Side-chain substitutions in a minibinder against ClpS

The target was the bacterial ATP-dependent Clp protease adaptor ClpS.

Target sequence: MASADVETIAPPKTREKKSQKDKSTPKLIPRYNVVLLDDDDHTYDYVIEMLRKLFGHSRETAFQMACEVDATGRVIVYTATKERAEFKRDQIHAYGADWRIPHCQGSMSAIIEPAEPEGL

Starting binder sequence: GEGESEEERRRRARAARREDFAEGLPEYVAEMILLIIRNEGITSLAELLQSETFQTFMFYVAIYLARYAADKLAQQ

Predicted complex (target, then binder):
Amino acid sequence: MASADVETIAPPKTREKKSQKDKSTPKLIPRYNVVLLDDDDHTYDYVIEMLRKLFGHSRETAFQMACEVDATGRVIVYTATKERAEFKRDQIHAYGADWRIPHCQGSMSAIIEPAEPEGL
Amino acid sequence: GEGESEEERRRRARAARREDFAEGLPEYVAEMILLIIRNEGITSLAELLQSETFQTFMFYVAIYLARYAADKLAQQ
């Protein structure tokens, strides 16, 4: 008996690599930004290291975020559901003081805020 | 603070952290450029200069350096 040797030669299906940011569930679940707040007592290395460790950001993205918080006092570092954003905010608050700055008294601060609607 | 405004204290703190990071900046930039080259398969200077990631990264480096220069002017 000829097993189904598949005459089904799978066509070469090129996967379109659409922007993966569009595959979320934008319709129902409110999104929240985690916003890192500057307090001037944390080094660039601290911010870069923390953002890479807690959020998995690339080194260049973490540097860009450090520059932004240095420049403006705040930067959005993550966007997710409310519960996940709260968890990440709490991780920032628990990360610890910057050992490179002797007078640093603790972690940086973060807040959450509602994110812009995806579809405008 | 004692003898200084809050704005003055914040300016001094920001200048100090920029000075601290500047010590390793050339190596940091070189490492980042090499990562961009590797991650994007770049094989020429022309390709690098056209990379959106490279352009964005260098824009932020330039902003950082502009602030660093302003700190130095304020210290003279």

Every structure, and every gain, loss or lack of change described here, was estimated by computation rather than measured.

Round 1 tested R17G. In the binder's first helix, R17 formed salt bridges with target D38 and D70 and lay against Y44. Were the binder to take on this glycine, the predicted result would be a large loss of binding. No reliable bound arrangement emerged. Glycine removes the charge and favors helices poorly, and either effect could have contributed.

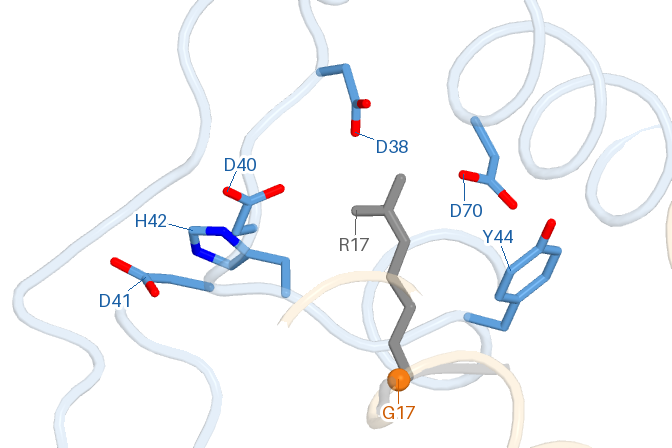
R17G near target D38, Y44 and D70, with the old side chain gray, the new one orange and target residues blue. Only one of the repeated predictions is pictured each time, with dashes for its possible hydrogen bonds; the description keeps to bonds found in a majority of the models.

Round 2 evaluated Y64L, at a third-helix tyrosine that rested on target Y44. This binder was predicted to bind about as strongly as the incumbent, the best design so far. Leucine kept the contact, suggesting that a smaller hydrophobic group sufficed, and binder R17 gained a hydrogen bond to the backbone of target H42. Ties were not carried forward.

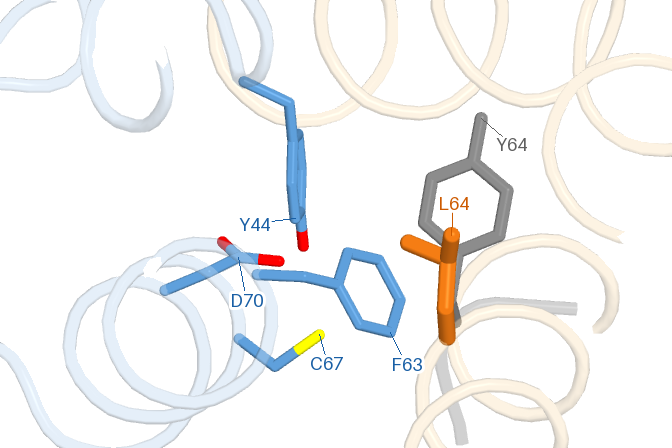
Y64L beside target Y44, F63, C67 and D70.

Round 3 made R17N, replacing the arginine that bridged target D38 and D70. The computed verdict was destabilizing for binding. The variant could not be placed with confidence; a short, neutral amide probably could not replace salt bridges on which this incumbent relied.

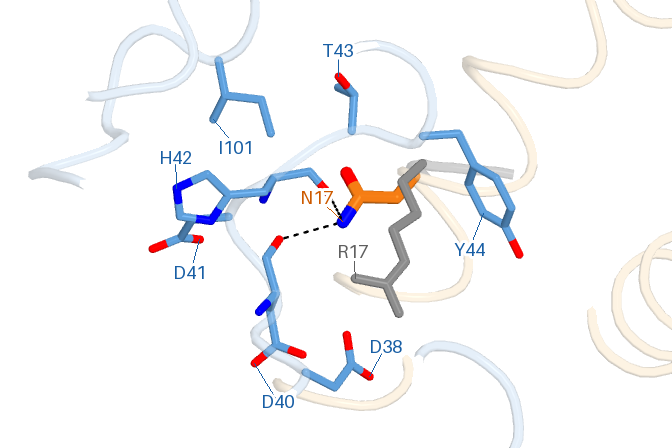
R17N near target D38, D40, H42 and Y44.

In round 4, E31V replaced a glutamate paired with target R59. Were the binder to adopt it, essentially no change in binding would be expected. Valine made no lasting contact, while binder R17 gained a hydrogen bond to the target's H42 backbone. The glutamate's salt bridge appeared dispensable.

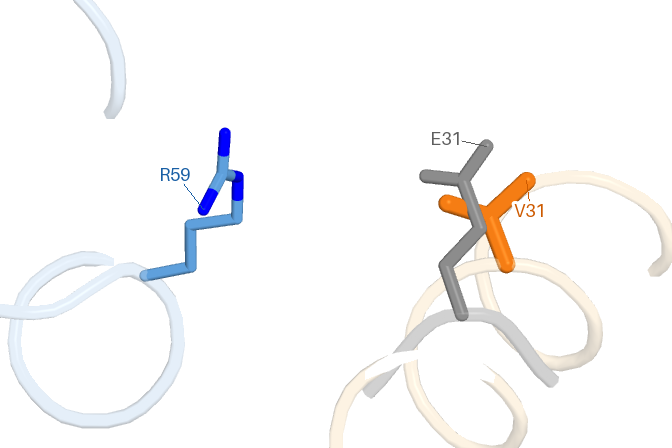
E31V beside target R59.

Round 5 combined R10M, R18Q and Y64T. The arginines had paired with target D40 and D70, respectively, and the tyrosine had touched Y44. On evaluation, predicted binding was far weaker than the incumbent's. No dependable complex was obtained, and the loss could not be assigned to any one substitution.

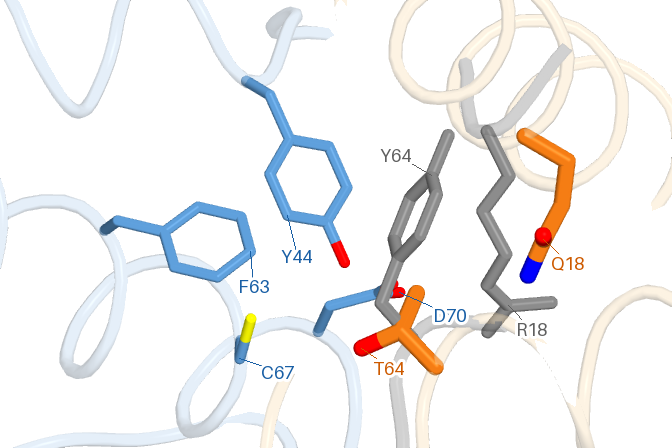
Y64T and R18Q, overlaid on the earlier design's pose, near target Y44 and D70.

Round 6 tried R18V alone, removing a salt bridge to target D70. The predicted verdict was strongly destabilizing for binding. The binder's placement was again uncertain, but losing a positive charge beside an acidic surface, or putting a branched valine in a helix, could have been responsible.

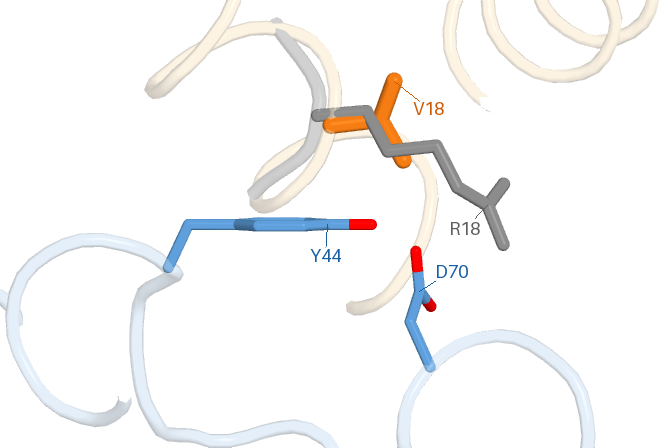
R18V, overlaid on the earlier design's pose, near target Y44 and D70.

Round 7 introduced M32T, where a first-helix methionine lay against target R59 and E60. Were the binder to take it on, the predicted result would be a large improvement, and this variant became the incumbent. Threonine hydrogen-bonded to R59 and still touched E60. Binder L25 reached target F63, binder Y28 reached target I48, and binder R17 bonded to the target's H42 backbone, although binder Y60 left target C67. A short polar side chain probably suited these charged neighbors and let the helix settle better.

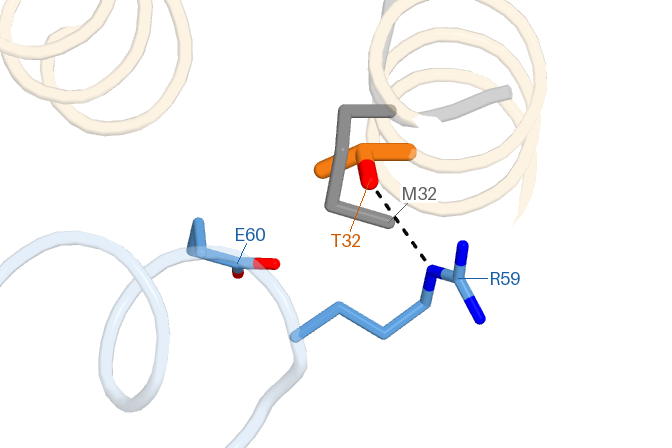
M32T beside target R59 and E60.

Round 8 evaluated A13M, at an alanine that only grazed target D40. Predicted binding roughly matched the incumbent's. Methionine merely brushed target D40, D41 and H103, apparently burying too little surface to matter.

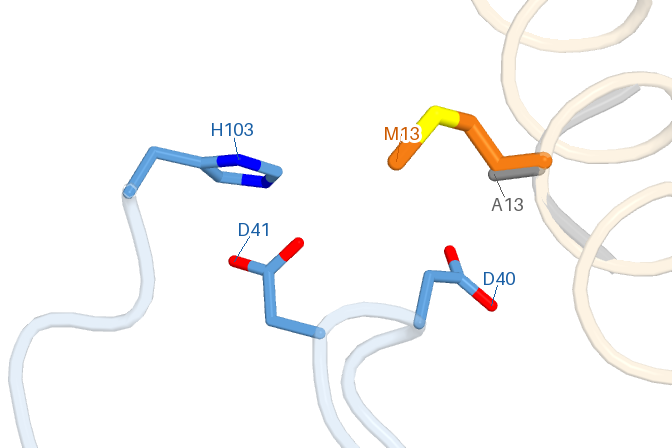
A13M near target D40, D41 and H103, with the old binder overlaid on the new pose.

Round 9 made A13L at the same alanine beside target D40. The computed verdict was neutral. Leucine scarcely reached target D40 and D41, suggesting that this acidic loop offered little to hydrophobic side chains.

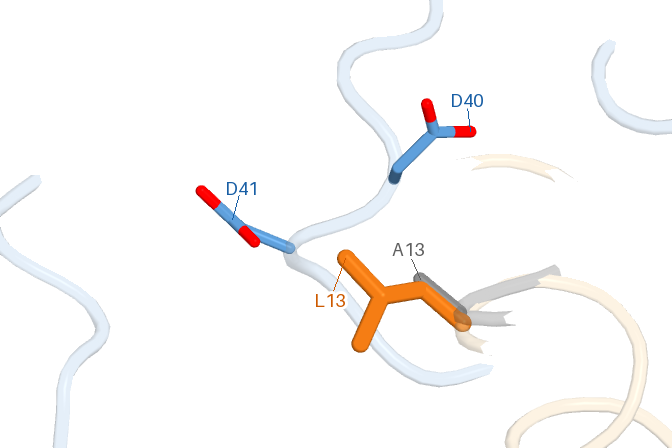
A13L beside target D40 and D41.

In round 10, I63F replaced a third-helix isoleucine with no persistent target contact. Were the binder to adopt it, improved binding would be expected, so it was carried forward. The new ring lay against target C67 and A71, and binder T32 added packing against target R59. Phenylalanine probably reached a small nonpolar patch beyond isoleucine's span.

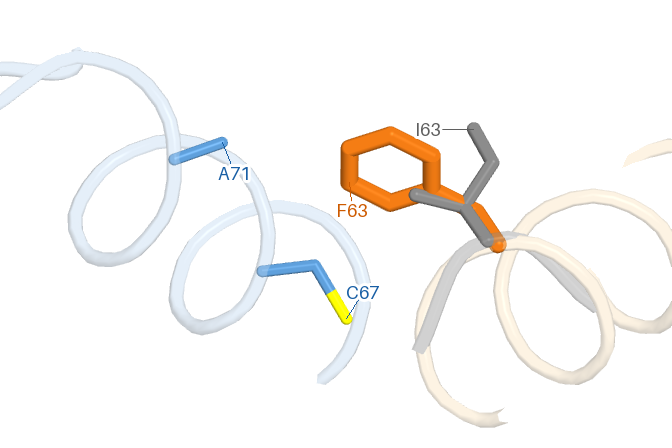
I63F beside target C67 and A71.

Round 11 evaluated Y28F, N39R and Y64F together. Binder Y28 had touched target I48, R59 and F63 and hydrogen-bonded to the R59 backbone; binder N39 had no steady partner; binder Y64 had touched target Y44 and F63. This variant was predicted to bind more strongly and became the incumbent. Both phenylalanines kept the tyrosines' packing, and the arginine formed a salt bridge with target E60. The backbone hydrogen bond disappeared, as did binder T32's packing against target R59. The added charge pair or the less polar rings may have helped, but none was tested alone.

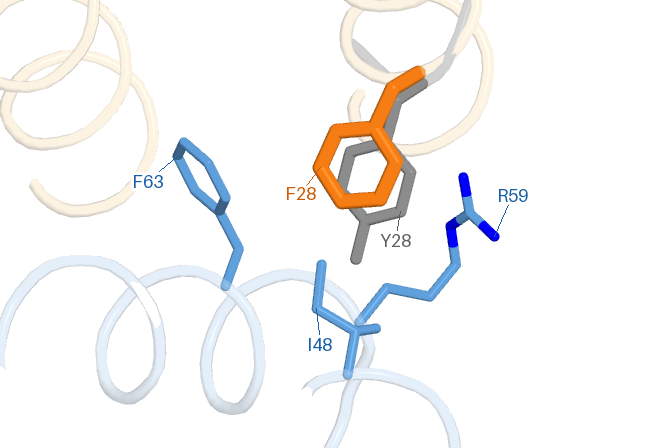
Y28F near target I48, R59 and F63, with the old binder overlaid on the new pose.

Round 12 revisited R17N, with the arginine now engaging target D38, D70, Y44 and the H42 backbone. The predicted verdict was neutral. Asparagine hydrogen-bonded to the target backbone at D40 and H42, while binder R9, R18 and Y60 picked up target D40, Y44 and E68, respectively. These contacts, together with the substitutions kept since round 3, may have absorbed a previously costly change.

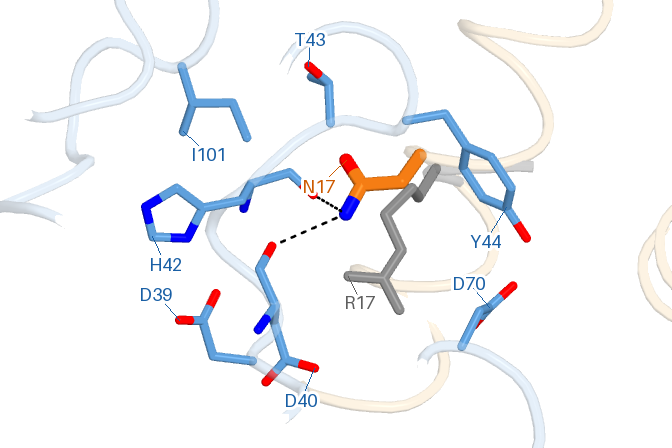
R17N near target D40, H42, Y44 and D70.

Round 13 combined R17Y, F59W and Y60M. Binder R17 held those same contacts, F59 had no steady partner, and Y60 rested on target F63, Q64 and C67. Were the binder to take on all three, the predicted result would be a loss of binding. The new tyrosine lay along target D40 to T43 and I101, bonding to the D40 backbone, and binder R14 paired with target D70. Tryptophan found no partner, and methionine kept its predecessor's neighbors. These contacts did not identify the cause.

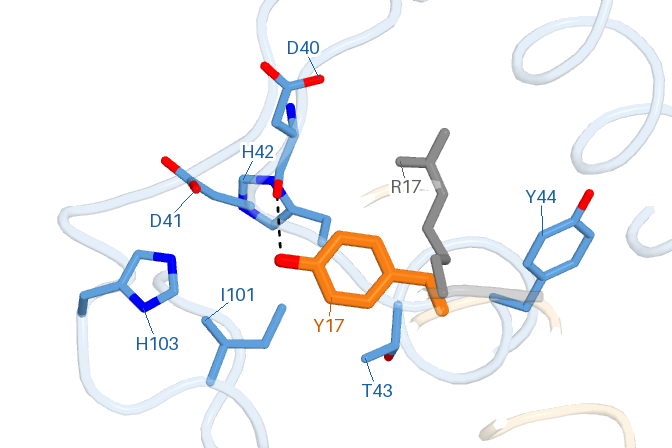
R17Y near target D40, D41, H42, T43 and I101.

Round 14 evaluated F28Q, T32M and R39N. The phenylalanine had touched target I48, R59 and F63, the threonine had hydrogen-bonded to R59, and the arginine had paired with E60. This binder was predicted to bind more weakly than the incumbent. Glutamine traded the ring's packing for a hydrogen bond to target R59, methionine lay against R59, E60 and F63, and asparagine had no stable contact. Undoing round 7 plausibly contributed, as may losing the ring.

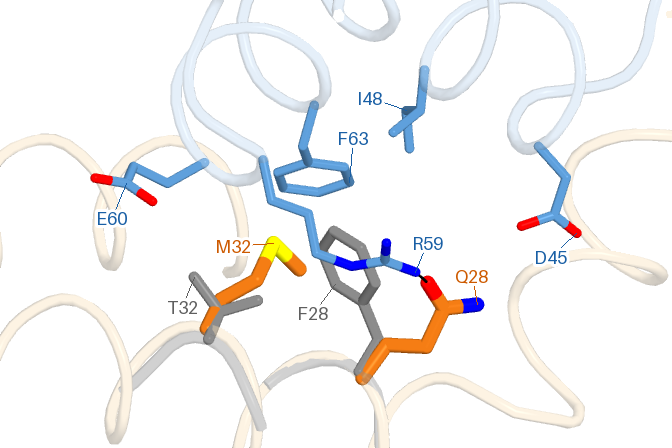
T32M and F28Q near target I48, R59, E60 and F63.

Round 15 made R18N, replacing an arginine paired with target D70. The computed verdict was neutral. Asparagine rested on target Y44, while binder R17 lost its contacts with target D38, H42 and Y44. The contrast with R18V might have reflected either the more polar replacement or a more tolerant incumbent.

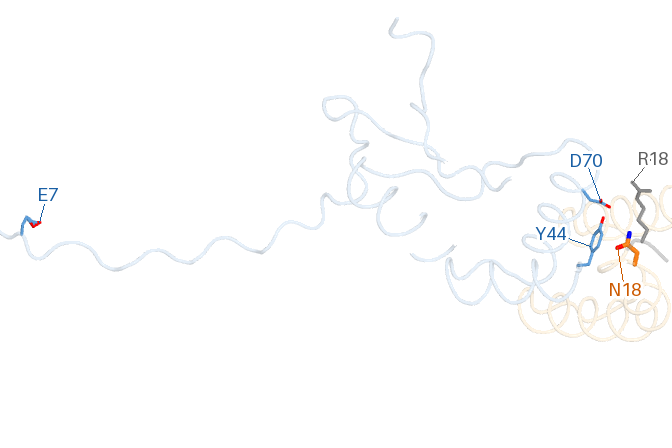
R18N near target E7, Y44 and D70.

Round 16 combined R39N, F63L and R67M. Binder R39 had paired with target E60, binder F63 had covered target C67 and A71, and binder R67 had touched target A71. Were the binder to adopt these, about the same binding would be expected. The salt bridge vanished and leucine only skimmed target C67, but methionine lay against target D70 and A71. Binder R18 and Y60 added packing against target D70 and E68, respectively, so gains may have offset losses.

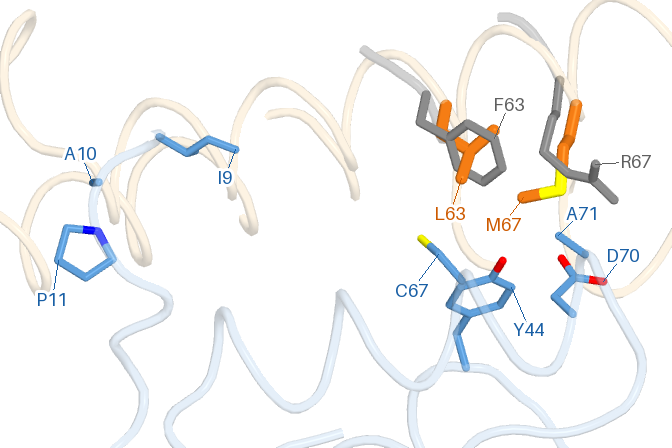
R67M and F63L near target C67, D70 and A71.

Round 17 evaluated R14K, at an arginine in marginal contact with target D38 and D70. This binder was predicted to bind about as strongly as the incumbent. Lysine formed a salt bridge with D38, and conserving the charge probably kept the effect small.

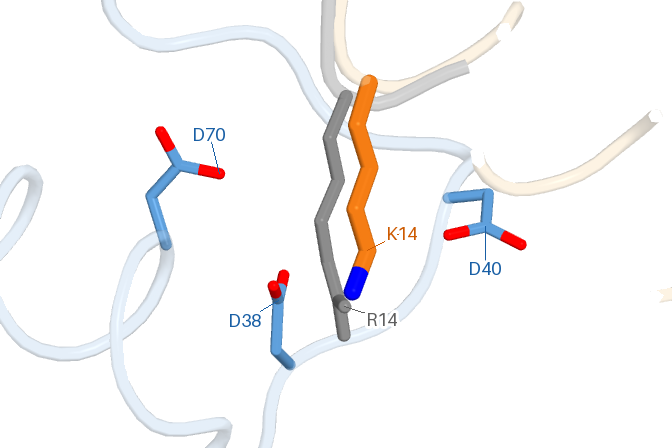
R14K near target D38, D40 and D70.

Round 18 made E40N, at a binder glutamate without a steady target contact. The predicted verdict was neutral. Asparagine also found no partner, consistent with a position outside the interface.

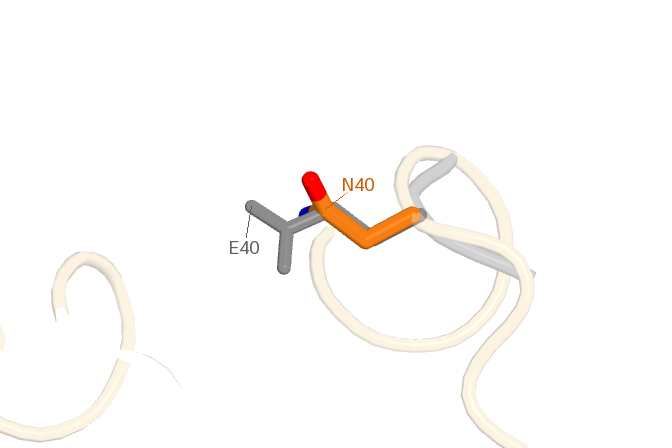
E40N, with no target residue close enough to be drawn.

The best design overall was the round 11 variant, carrying Y28F, M32T, N39R, I63F and Y64F. It was predicted to bind far more strongly than the start, with a confidently modelled interface.

Final binder sequence: GEGESEEERRRRARAARREDFAEGLPEFVAETILLIIRREGITSLAELLQSETFQTFMFYVAFFLARYAADKLAQQ

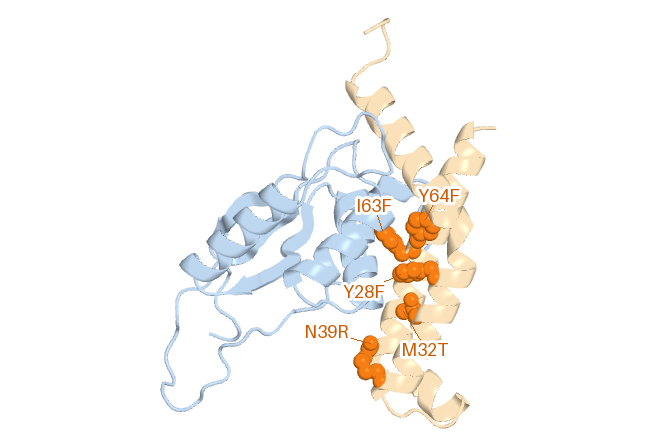
The final complex, with the target pale blue, the binder pale orange and side chains that differ from the start as orange spheres.

The predictions favored a hydrophobic center bordered by polar and positive side chains. Binder F21, F28, F57, Y60 and F64 gathered around target F63, with some also covering Y44 or I48. The clearest individual gains came from a small hydrogen-bonding threonine at binder position 32, facing target R59 and E60, and a phenylalanine at binder position 63, reaching target C67 and A71. At the edges, binder R17 and R18 met the acidic patch formed by target D38 and D70, and binder R39 met target E60, although each was replaced in a later variant without predicted cost.

The predictions argued against glycine at binder position 17, valine at 18 and methionine at 32, and, less certainly, against giving up the ring at 28. They offered no reward for extra hydrophobic bulk at position 13, beside the target's acidic loop.